The target is an HTH cro/C1-type domain-containing protein from Takahashivirus.

Target sequence: MEHSFCPECYEMRDFNEVFKSDTFNFYGQEIEITSRFLECTICGEEITDPKRIDENFIKAYTKYRNENNLLHSEEIKNIREKKNLSQEEFAEILGCSKRTIQRIETGALQTKEQDKKIRELV

Starting antibody Fv, numbered sequentially along each chain: VH: QVQLVQSGAEVKKPGSSVKVSCKASGGTFSKLEISWVRQAPGQGLEWMGGILLIFDSTNYAQKFQGRVTITADESTSTAYMELSSLRSEDTAVYYCARVIPPLNNVPLDVVWGQGTMVTVSS VL: QSVLTQPPSVSGAPGQRVTISCTGGNSKIFSGNYVHWYQQLPGAAPKLLIYGGSNRASGVPDRFSGSQSGTSASLAITGLQADDEADYYCQSGDDSTDTEFFGGGTQLTVL

Predicted structure:
């Protein structure tokens, strides 16, 4: 049971966990997961857990990566570091911005084309 | 409800500087980034820049290059935006947003702070 | 200053469908990048509606939908309700400069 602000009641309330089927579309592929939400014990309003705002996204990304045999973020970072490449140099090789490399290394979902290019460096 | 808590409203004179804080409440200040967006009265949203905290890596909109400085303190889960050489045109509500980059190149502003009104008048 | 062009306003009657366009022309900023959509109710911070061109954010009803093709993106709202009266913004980025842009915003009026 979580204690959080309920936007419908406009008060702090107790919330119960609820689990629901949730569908994401990544690069044209549908990914279905069981997402976790919080439900107000008084009015039934559902919210994303404010302490874990990204948990459902991360679950969906992990499923997409697994289904497509894609590198996980730490594997990508390790490949770059083993090649002694800066994030900027890595971005140049992949044809994207340094910021995009930084986002991918911290969890953002790479494209299949980016994944292929990264694997070709190994 | 409140994931990002911003500092209070400020009234500033032209030529001075303002520094707005944005503290993440609850959870771990993550590998994600914080962006800053402003909105002048009656006008649209304007992206100012952002910081990816784990790398202490900043990007700024060209319009604000040289006047804006974005920093973060991971130990306190707080980001800062400082805007210098203030003019009346800088009167706006300044928002921070917690960014989750779910799909390669374009970040996703999932959680927004409550906004900080900065009024520049003589 | 907005490189993403939105109509300044749109309107519709309750129950109708409206669309809001977002175009970047041939600019590098829009082409090849995903577009996100935000709703801003009067007096509130913006709220994410659509991300990655067509994904609904958590809690967004399925009468909101997004699509994207080439240099154009569209937000569609069906079954229009009075509570949909708000400002709507598209957002995208420019990989070459590591910068992001919002569209100029569209005021939706429900008549």
């Amino acid at each position: 049971m979580e204690h959080s602000f309920c936007p419908e009641c406009y008060e702090m309330r107790d919330f119960n966990e609820v689990f629901k089927s949730d569908t994401f579309n990544f690069y044209g592929q549908e990914i279905e997961i069981t997402s976790r939400f919080l439900e107000c014990t008084i009015c039934g309003e559902e919210i994303t857990d404010p302490k874990r705002i990204d948990e459902n996204f991360i679950k969906a990304y992990t499923k997409y990566r697994n289904e497509n045999n894609l590198l996980h973020s730490e594997e990508i970072k390790n490949i770059r570091e083993k090649k002694n490449l800066s994030q900027e140099e890595f971005a140049e090789i992949l044809g994207c911005s340094k910021r995009t490399i930084q986002r991918i290394e911290t969890g953002a979902l790479q494209t299949k084309e980016q994944d292929k290019k990264i694997r070709e460096l190994v | 409800q409140v994931q990002l808590v911003q500092s209070g409203a400020e009234v500033k004179k032209p030529g001075s500087s303002v520094k707005v804080s944005c503290k993440a409440s609850g959870g771990t200040f993550s590998k994600l980034e914080i962006s800053w967006v402003r909105q002048a009265p009656g006008q649209g949203l304007e992206w100012m820049g952002g910081i990816l905290l784990i790398f202490d890596s900043t990007n700024y909109a060209q319009k604000f290059q040289g006047r804006v400085t974005i920093t973060a303190d991971e130990s306190t889960s707080t980001a800062y935006m400082e805007l210098s050489s203030l003019r009346s045109e800088d009167t706006a509500v300044y928002y921070c947003a917690r960014v989750i980059p779910p799909l390669n190149n374009v970040p996703l502003d999932v959680v927004w702070g409550q906004g900080t009104m900065v009024t520049v008048s003589s | 200053q907005s490189v993403l062009t939105q109509p300044p306003s749109v309107s519709g009657a309750p129950g109708q469908r409206v669309t809001i366009s977002c175009t970047g022309g041939n600019s590098k900023i829009f082409s090849g990048n995903y577009v996100h959509w935000y709703q801003q109710l009067p007096g509130a911070a913006p709220k994410l509606l659509i991300y990655g061109g067509s994904n609904r954010a958590s809690g967004v009803p399925d009468r909101f939908s997004g699509s994207q093709s080439g240099t154009s993106a569209s937000l569609a709202i069906t079954g229009l309700q009075a509570d949909d009266e708000a400002d709507y913004y598209c957002q995208s980025g420019d990989d070459s400069t590591d910068t992001e842009f919002f569209g100029g915003g569209t005021q939706l009026t429900v008549l």

All structures and binding effects described here are computed, not measured.

The first variant makes the replacement heavy E33M in CDR-H1, where the glutamate forms a salt bridge with target R103. Affinity is expected to fall sharply, so the starting design remains the running best. The variant cannot be placed reliably on the target, but losing the charge that pairs with the arginine is a likely cause.

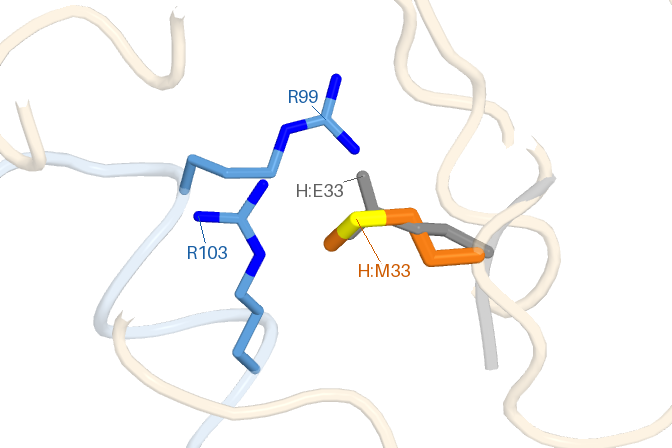
Heavy E33M laid onto the earlier pose near target R99 and R103, with the old side chain gray, the new one orange and target residues blue. Throughout, dashed lines are the polar contacts of just the one model drawn; only those that persist from model to model count as bonds in the text.

Heavy G50N adds a side chain in CDR-H2, where the glycine only grazes target R99. This is expected to reduce affinity and is dropped. The pose is again uncertain, so crowding beside the arginine is only a guess.

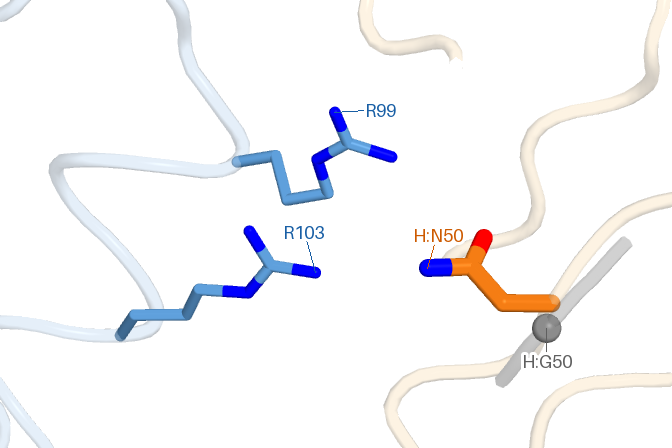
Heavy G50N with target R99 and R103.

In CDR-H3, heavy L103F replaces a leucine that rests against target F26. The variant is expected to enhance affinity and becomes the running best. The phenylalanine also meets F26, perhaps offering the ring a broader nonpolar surface. Other contacts change too, including a new salt bridge from heavy R98 to target D54, so the benefit may not be purely local.

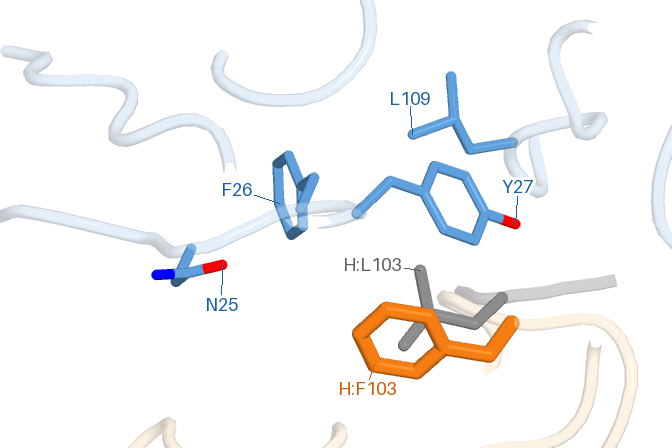
Heavy L103F with target N25, F26, Y27 and L109.

Heavy K31Y replaces a CDR-H1 lysine that has no lasting contact with the target. Expected affinity drops, and the lysine stays. The tyrosine reaches target T106, but heavy I54 loses its contact there, and hydrogen bonds to target P50 and Y61 disappear. The ring may disturb more than it adds.

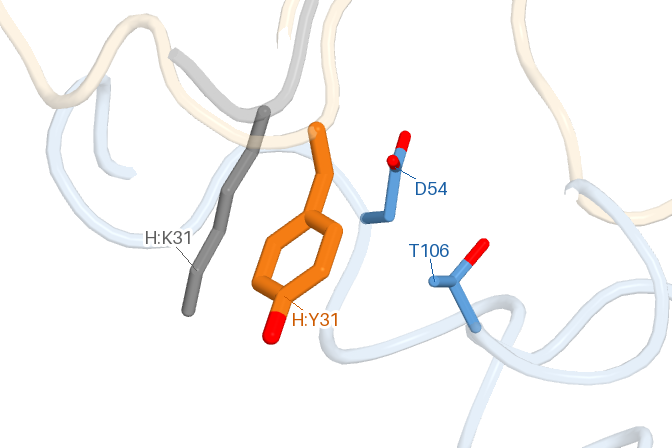
Heavy K31Y with target D54 and T106.

The next variant combines heavy L52I, F55Y and N104Q. In CDR-H2, the leucine lies against target R99 and Q102, and the phenylalanine against Q102 and T106. The CDR-H3 asparagine only brushes several residues, including target Y27 and L109. Together, the replacements are expected to enhance affinity, and all are carried forward.

In a shifted pose, heavy I52 keeps its contact with R99, while heavy Y55 meets target Q87 and Q102 and hydrogen-bonds to E105. Heavy Q104 forms hydrogen bonds with target Y27, R103, Q114 and the L109 backbone. The added hydroxyl and longer amide plausibly reach polar partners better, though no replacement can be credited alone.

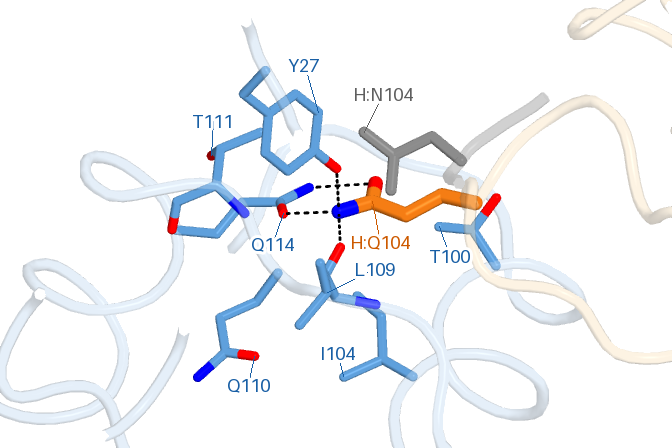
Heavy N104Q with target Y27, T100, I104, L109, Q110, T111 and Q114.

Heavy E33L replaces a glutamate that now forms salt bridges with both target R99 and R103. A large loss of affinity is expected, and the running best is unchanged. The leucine touches R103 in a shifted pose but cannot balance either charge. As with methionine, a nonpolar side chain seems a poor substitute for the acid.

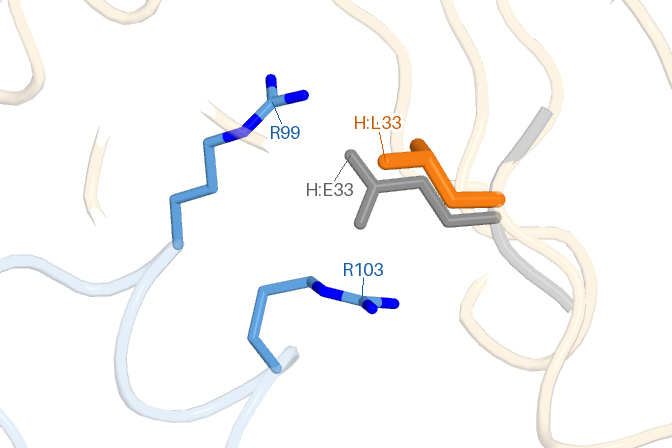
Heavy E33L with target R99 and R103.

Heavy V110D changes a CDR-H3 valine that just brushes target I53. Affinity is expected to rise, making this the running best. The aspartate has no persistent target contact, but the pose shifts: heavy V106 settles against target F26 and Y27, and heavy Y55 reaches T106. The effect is probably indirect, perhaps through the shape of the loop.

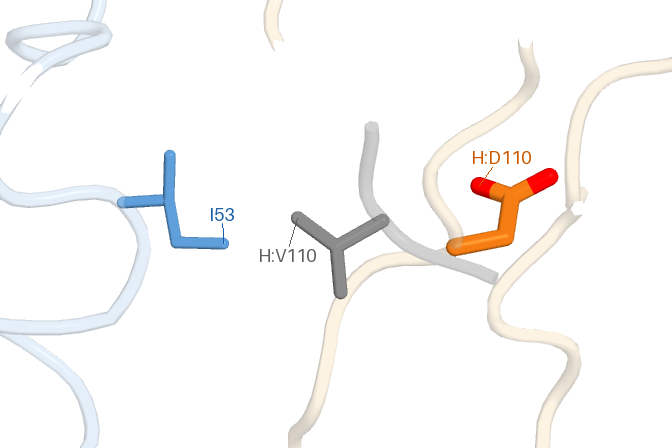
Heavy V110D with target I53.

Heavy F103Q replaces the phenylalanine, which in the current pose only grazes target R103. The change is expected to reduce affinity and is not kept. Glutamine hydrogen-bonds to R103, but heavy L108 loses contact with target F57. Since phenylalanine outperforms both leucine and glutamine, its ring may help organize the loop.

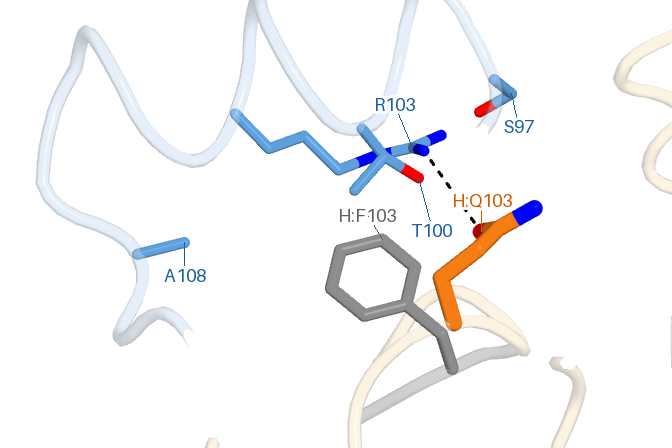
Heavy F103Q with target S97, T100, R103 and A108.

Heavy K31Y, P101L and V106I come together in the next variant. The lysine skims target T106, the proline rests on target R103, and the valine sits against target F26, Y27, Y61 and L109. Expected affinity falls steeply, and none is retained. Each new side chain keeps its predecessor's partners, although heavy L108 comes away from target F57. This variant cannot show which replacement is responsible.

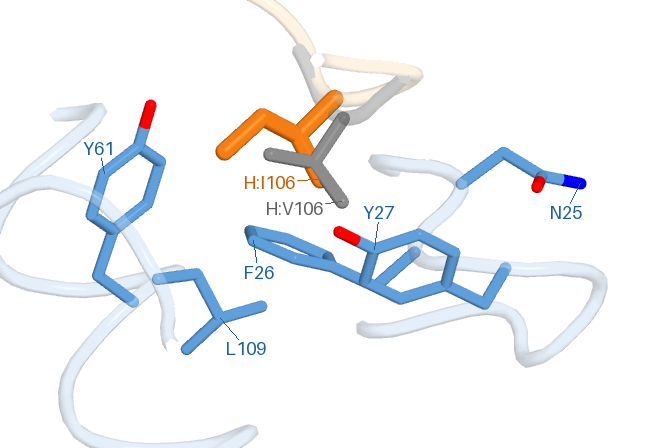
Heavy V106I with target N25, F26, Y27, Y61 and L109.

At heavy N105L, the original CDR-H3 asparagine makes only glancing contact with target Y27. The replacement is expected to reduce affinity greatly and is set aside. Leucine lies against target F26 and Y27 and forms a backbone hydrogen bond with L109, while heavy V106 loses F26, Y27 and Y61. The leucine appears to displace a neighbor that suits this aromatic patch better.

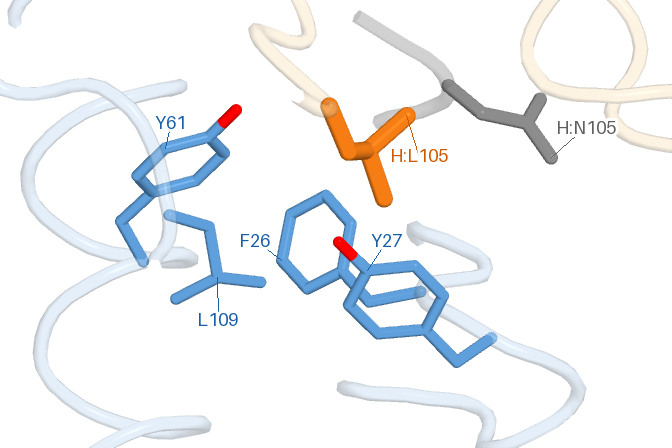
Heavy N105L with target F26, Y27, Y61 and L109.

Heavy P101L is now tried alone, replacing the proline against target R103. Much weaker binding is expected, so the proline stays. Leucine still touches R103, but heavy V106 loses target L109 and heavy L108 loses F57. Proline restricts the backbone and may hold CDR-H3 in a shape that supports those contacts. This replacement could by itself account for the earlier combination's decline.

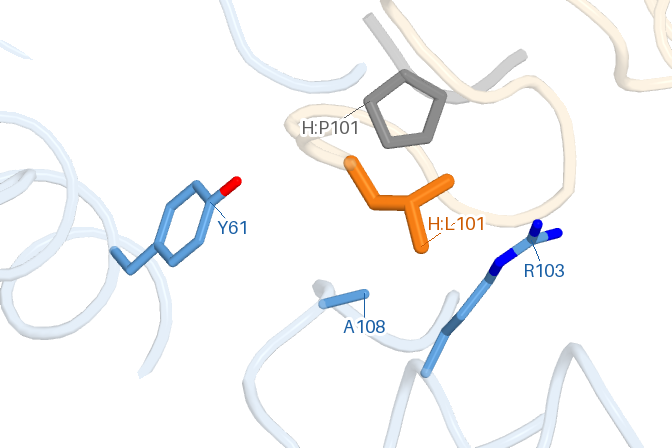
Heavy P101L, with the old binder laid onto the new pose, near target Y61, R103 and A108.

Heavy L108I alters the CDR-H3 leucine that leans on target F57. Affinity is expected to decrease, and the running best holds. Isoleucine only skims target F57 and Y61, and heavy S57 loses a hydrogen bond to target R99. The side chains are the same size, but branching nearer the backbone probably fits the ring less well.

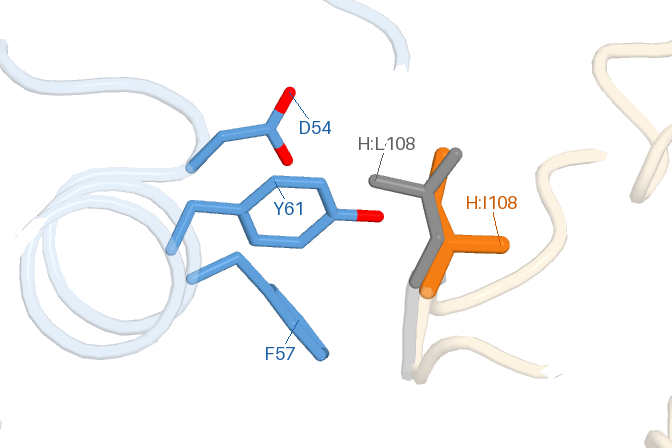
Heavy L108I with target D54, F57 and Y61.

Another variant joins heavy K31Y and P101L with light S31D. The lysine grazes target T106, the proline contacts target R103, and the CDR-L1 serine has no regular partner on the target. The combination is expected to reduce affinity substantially and is discarded. The pose shifts, leucine keeps R103, and neither tyrosine nor aspartate engages the target steadily. Contacts with target L109 and F57 are lost just as with heavy P101L alone, making that replacement the likely main cause.

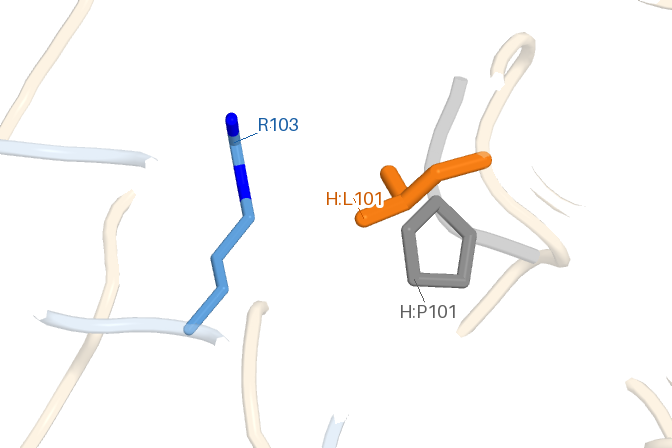
Heavy P101L with target R103.

Heavy G27Q replaces a CDR-H1 glycine with no sustained target contact. Affinity is expected to stay about the same, so the running best keeps its glycine. The glutamine finds no steady partner either, which suggests the position lies outside the current interface.

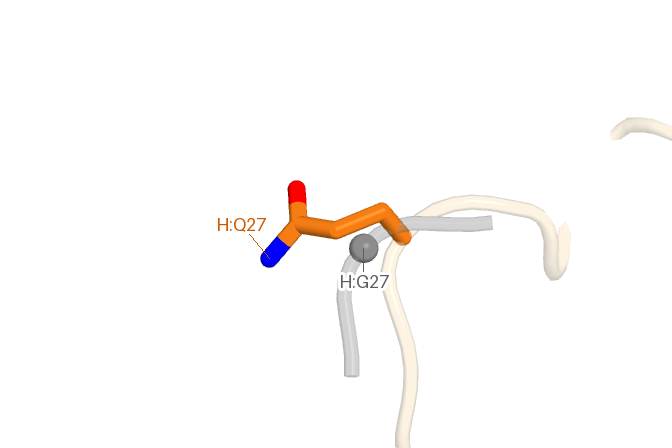
Heavy G27Q, with no target residue close enough to be drawn.

Heavy K31R, R98F and D109E are tried together. The lysine brushes target T106, while in CDR-H3 the arginine forms a salt bridge with target D54 and the aspartate lies against target F57. A steep drop in affinity is expected, and the set is left behind. Heavy R31 only grazes D54 and T106, heavy E109 keeps F57, and heavy F98 has no stable contact. The missing salt bridge is a plausible cause, but it is not tested separately.

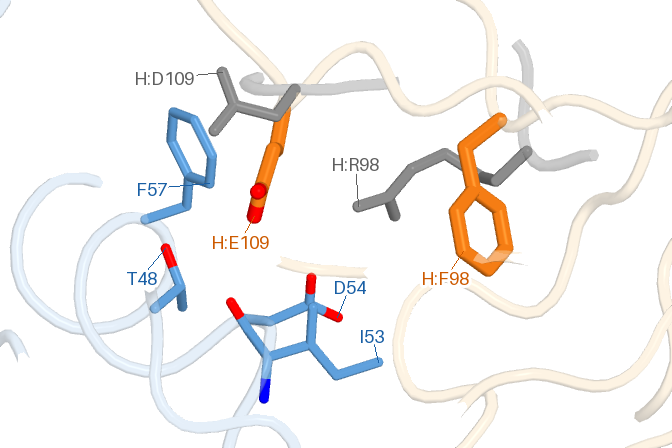
Heavy D109E and R98F with target T48, I53, D54 and F57.

The next replacements are heavy T28R, I54L and S57R. The threonine and isoleucine lightly touch target I53 and T106, respectively, and the CDR-H2 serine hydrogen-bonds to target R99 and Q102. This variant is expected to bind far more weakly and is not carried forward. Heavy R28 finds no steady partner, heavy L54 meets T106, and heavy R57 lies against Q102 without the serine's hydrogen bonds. Their loss, along with a positive charge near R99, may be to blame, though the effects cannot be separated.

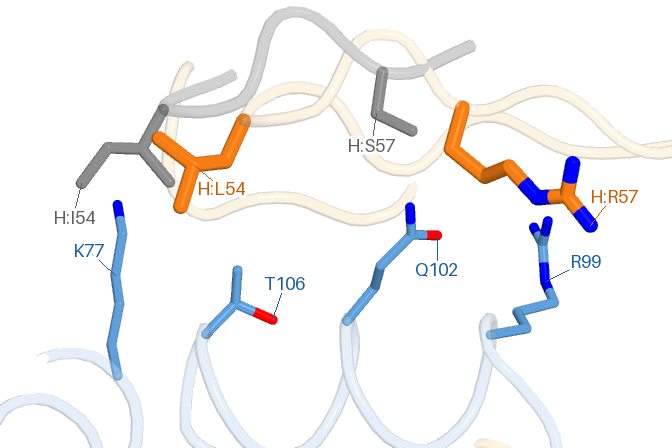
Heavy S57R and I54L with target K77, R99, Q102 and T106.

Heavy P101Y puts an aromatic ring in place of the proline beside target R103. It is expected to reduce affinity sharply and is not adopted. Tyrosine spreads across target R103, T106, G107 and A108, but the pose shifts and heavy V106 leaves target F26 and Y27. As with leucine, the loop may need proline's rigidity more than a larger side chain.

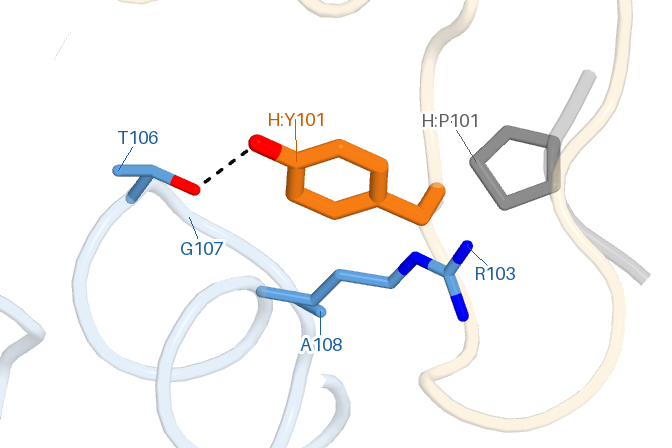
Heavy P101Y, with the old binder laid onto the new pose, near target R103, T106, G107 and A108.

The best design overall carries heavy L52I, F55Y, L103F, N104Q and V110D, with the light chain unchanged. Its interface is modelled with confidence, and its expected affinity is far above that of the start.

Final sequence: VH: QVQLVQSGAEVKKPGSSVKVSCKASGGTFSKLEISWVRQAPGQGLEWMGGIILIYDSTNYAQKFQGRVTITADESTSTAYMELSSLRSEDTAVYYCARVIPPFQNVPLDDVWGQGTMVTVSS VL: QSVLTQPPSVSGAPGQRVTISCTGGNSKIFSGNYVHWYQQLPGAAPKLLIYGGSNRASGVPDRFSGSQSGTSASLAITGLQADDEADYYCQSGDDSTDTEFFGGGTQLTVL

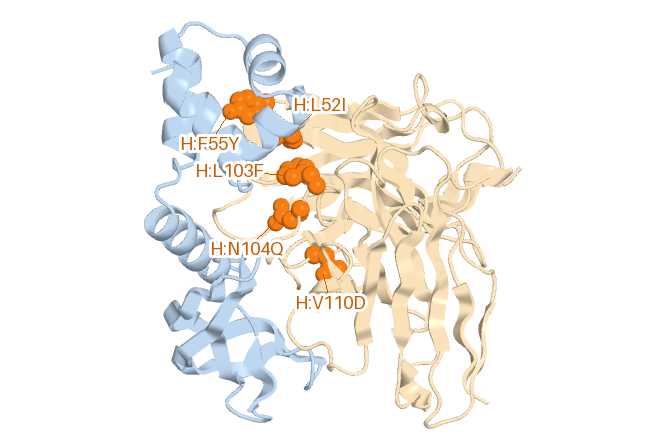
The final complex, with the target pale blue, the binder pale orange and side chains that differ from the start as orange spheres.

On the polar side of the site, the predictions favor an acid at heavy 33 to pair with the target's helical R99 and R103. Around it, they favor a small hydrogen-bonding serine at heavy 57 for target R99 and Q102, tyrosine at heavy 55 for target Q87, Q102, E105 and T106, and arginine at heavy 98 for target D54. Support for these last choices comes only from combined replacements.

For the largely aromatic patch of target F24, F26, Y27, F57, Y61 and L109, the predictions favor the compact nonpolar run of heavy V106, P107 and L108. Heavy P101, F103 and D110 may help by positioning that loop. They disfavor nonpolar residues at heavy 33, replacing the proline at heavy 101, and isoleucine at heavy 108, as well as the bulkier residues tried at heavy 31, 50 and 105. Against this target, a new contact is often predicted to be a poor trade when it unseats existing ones.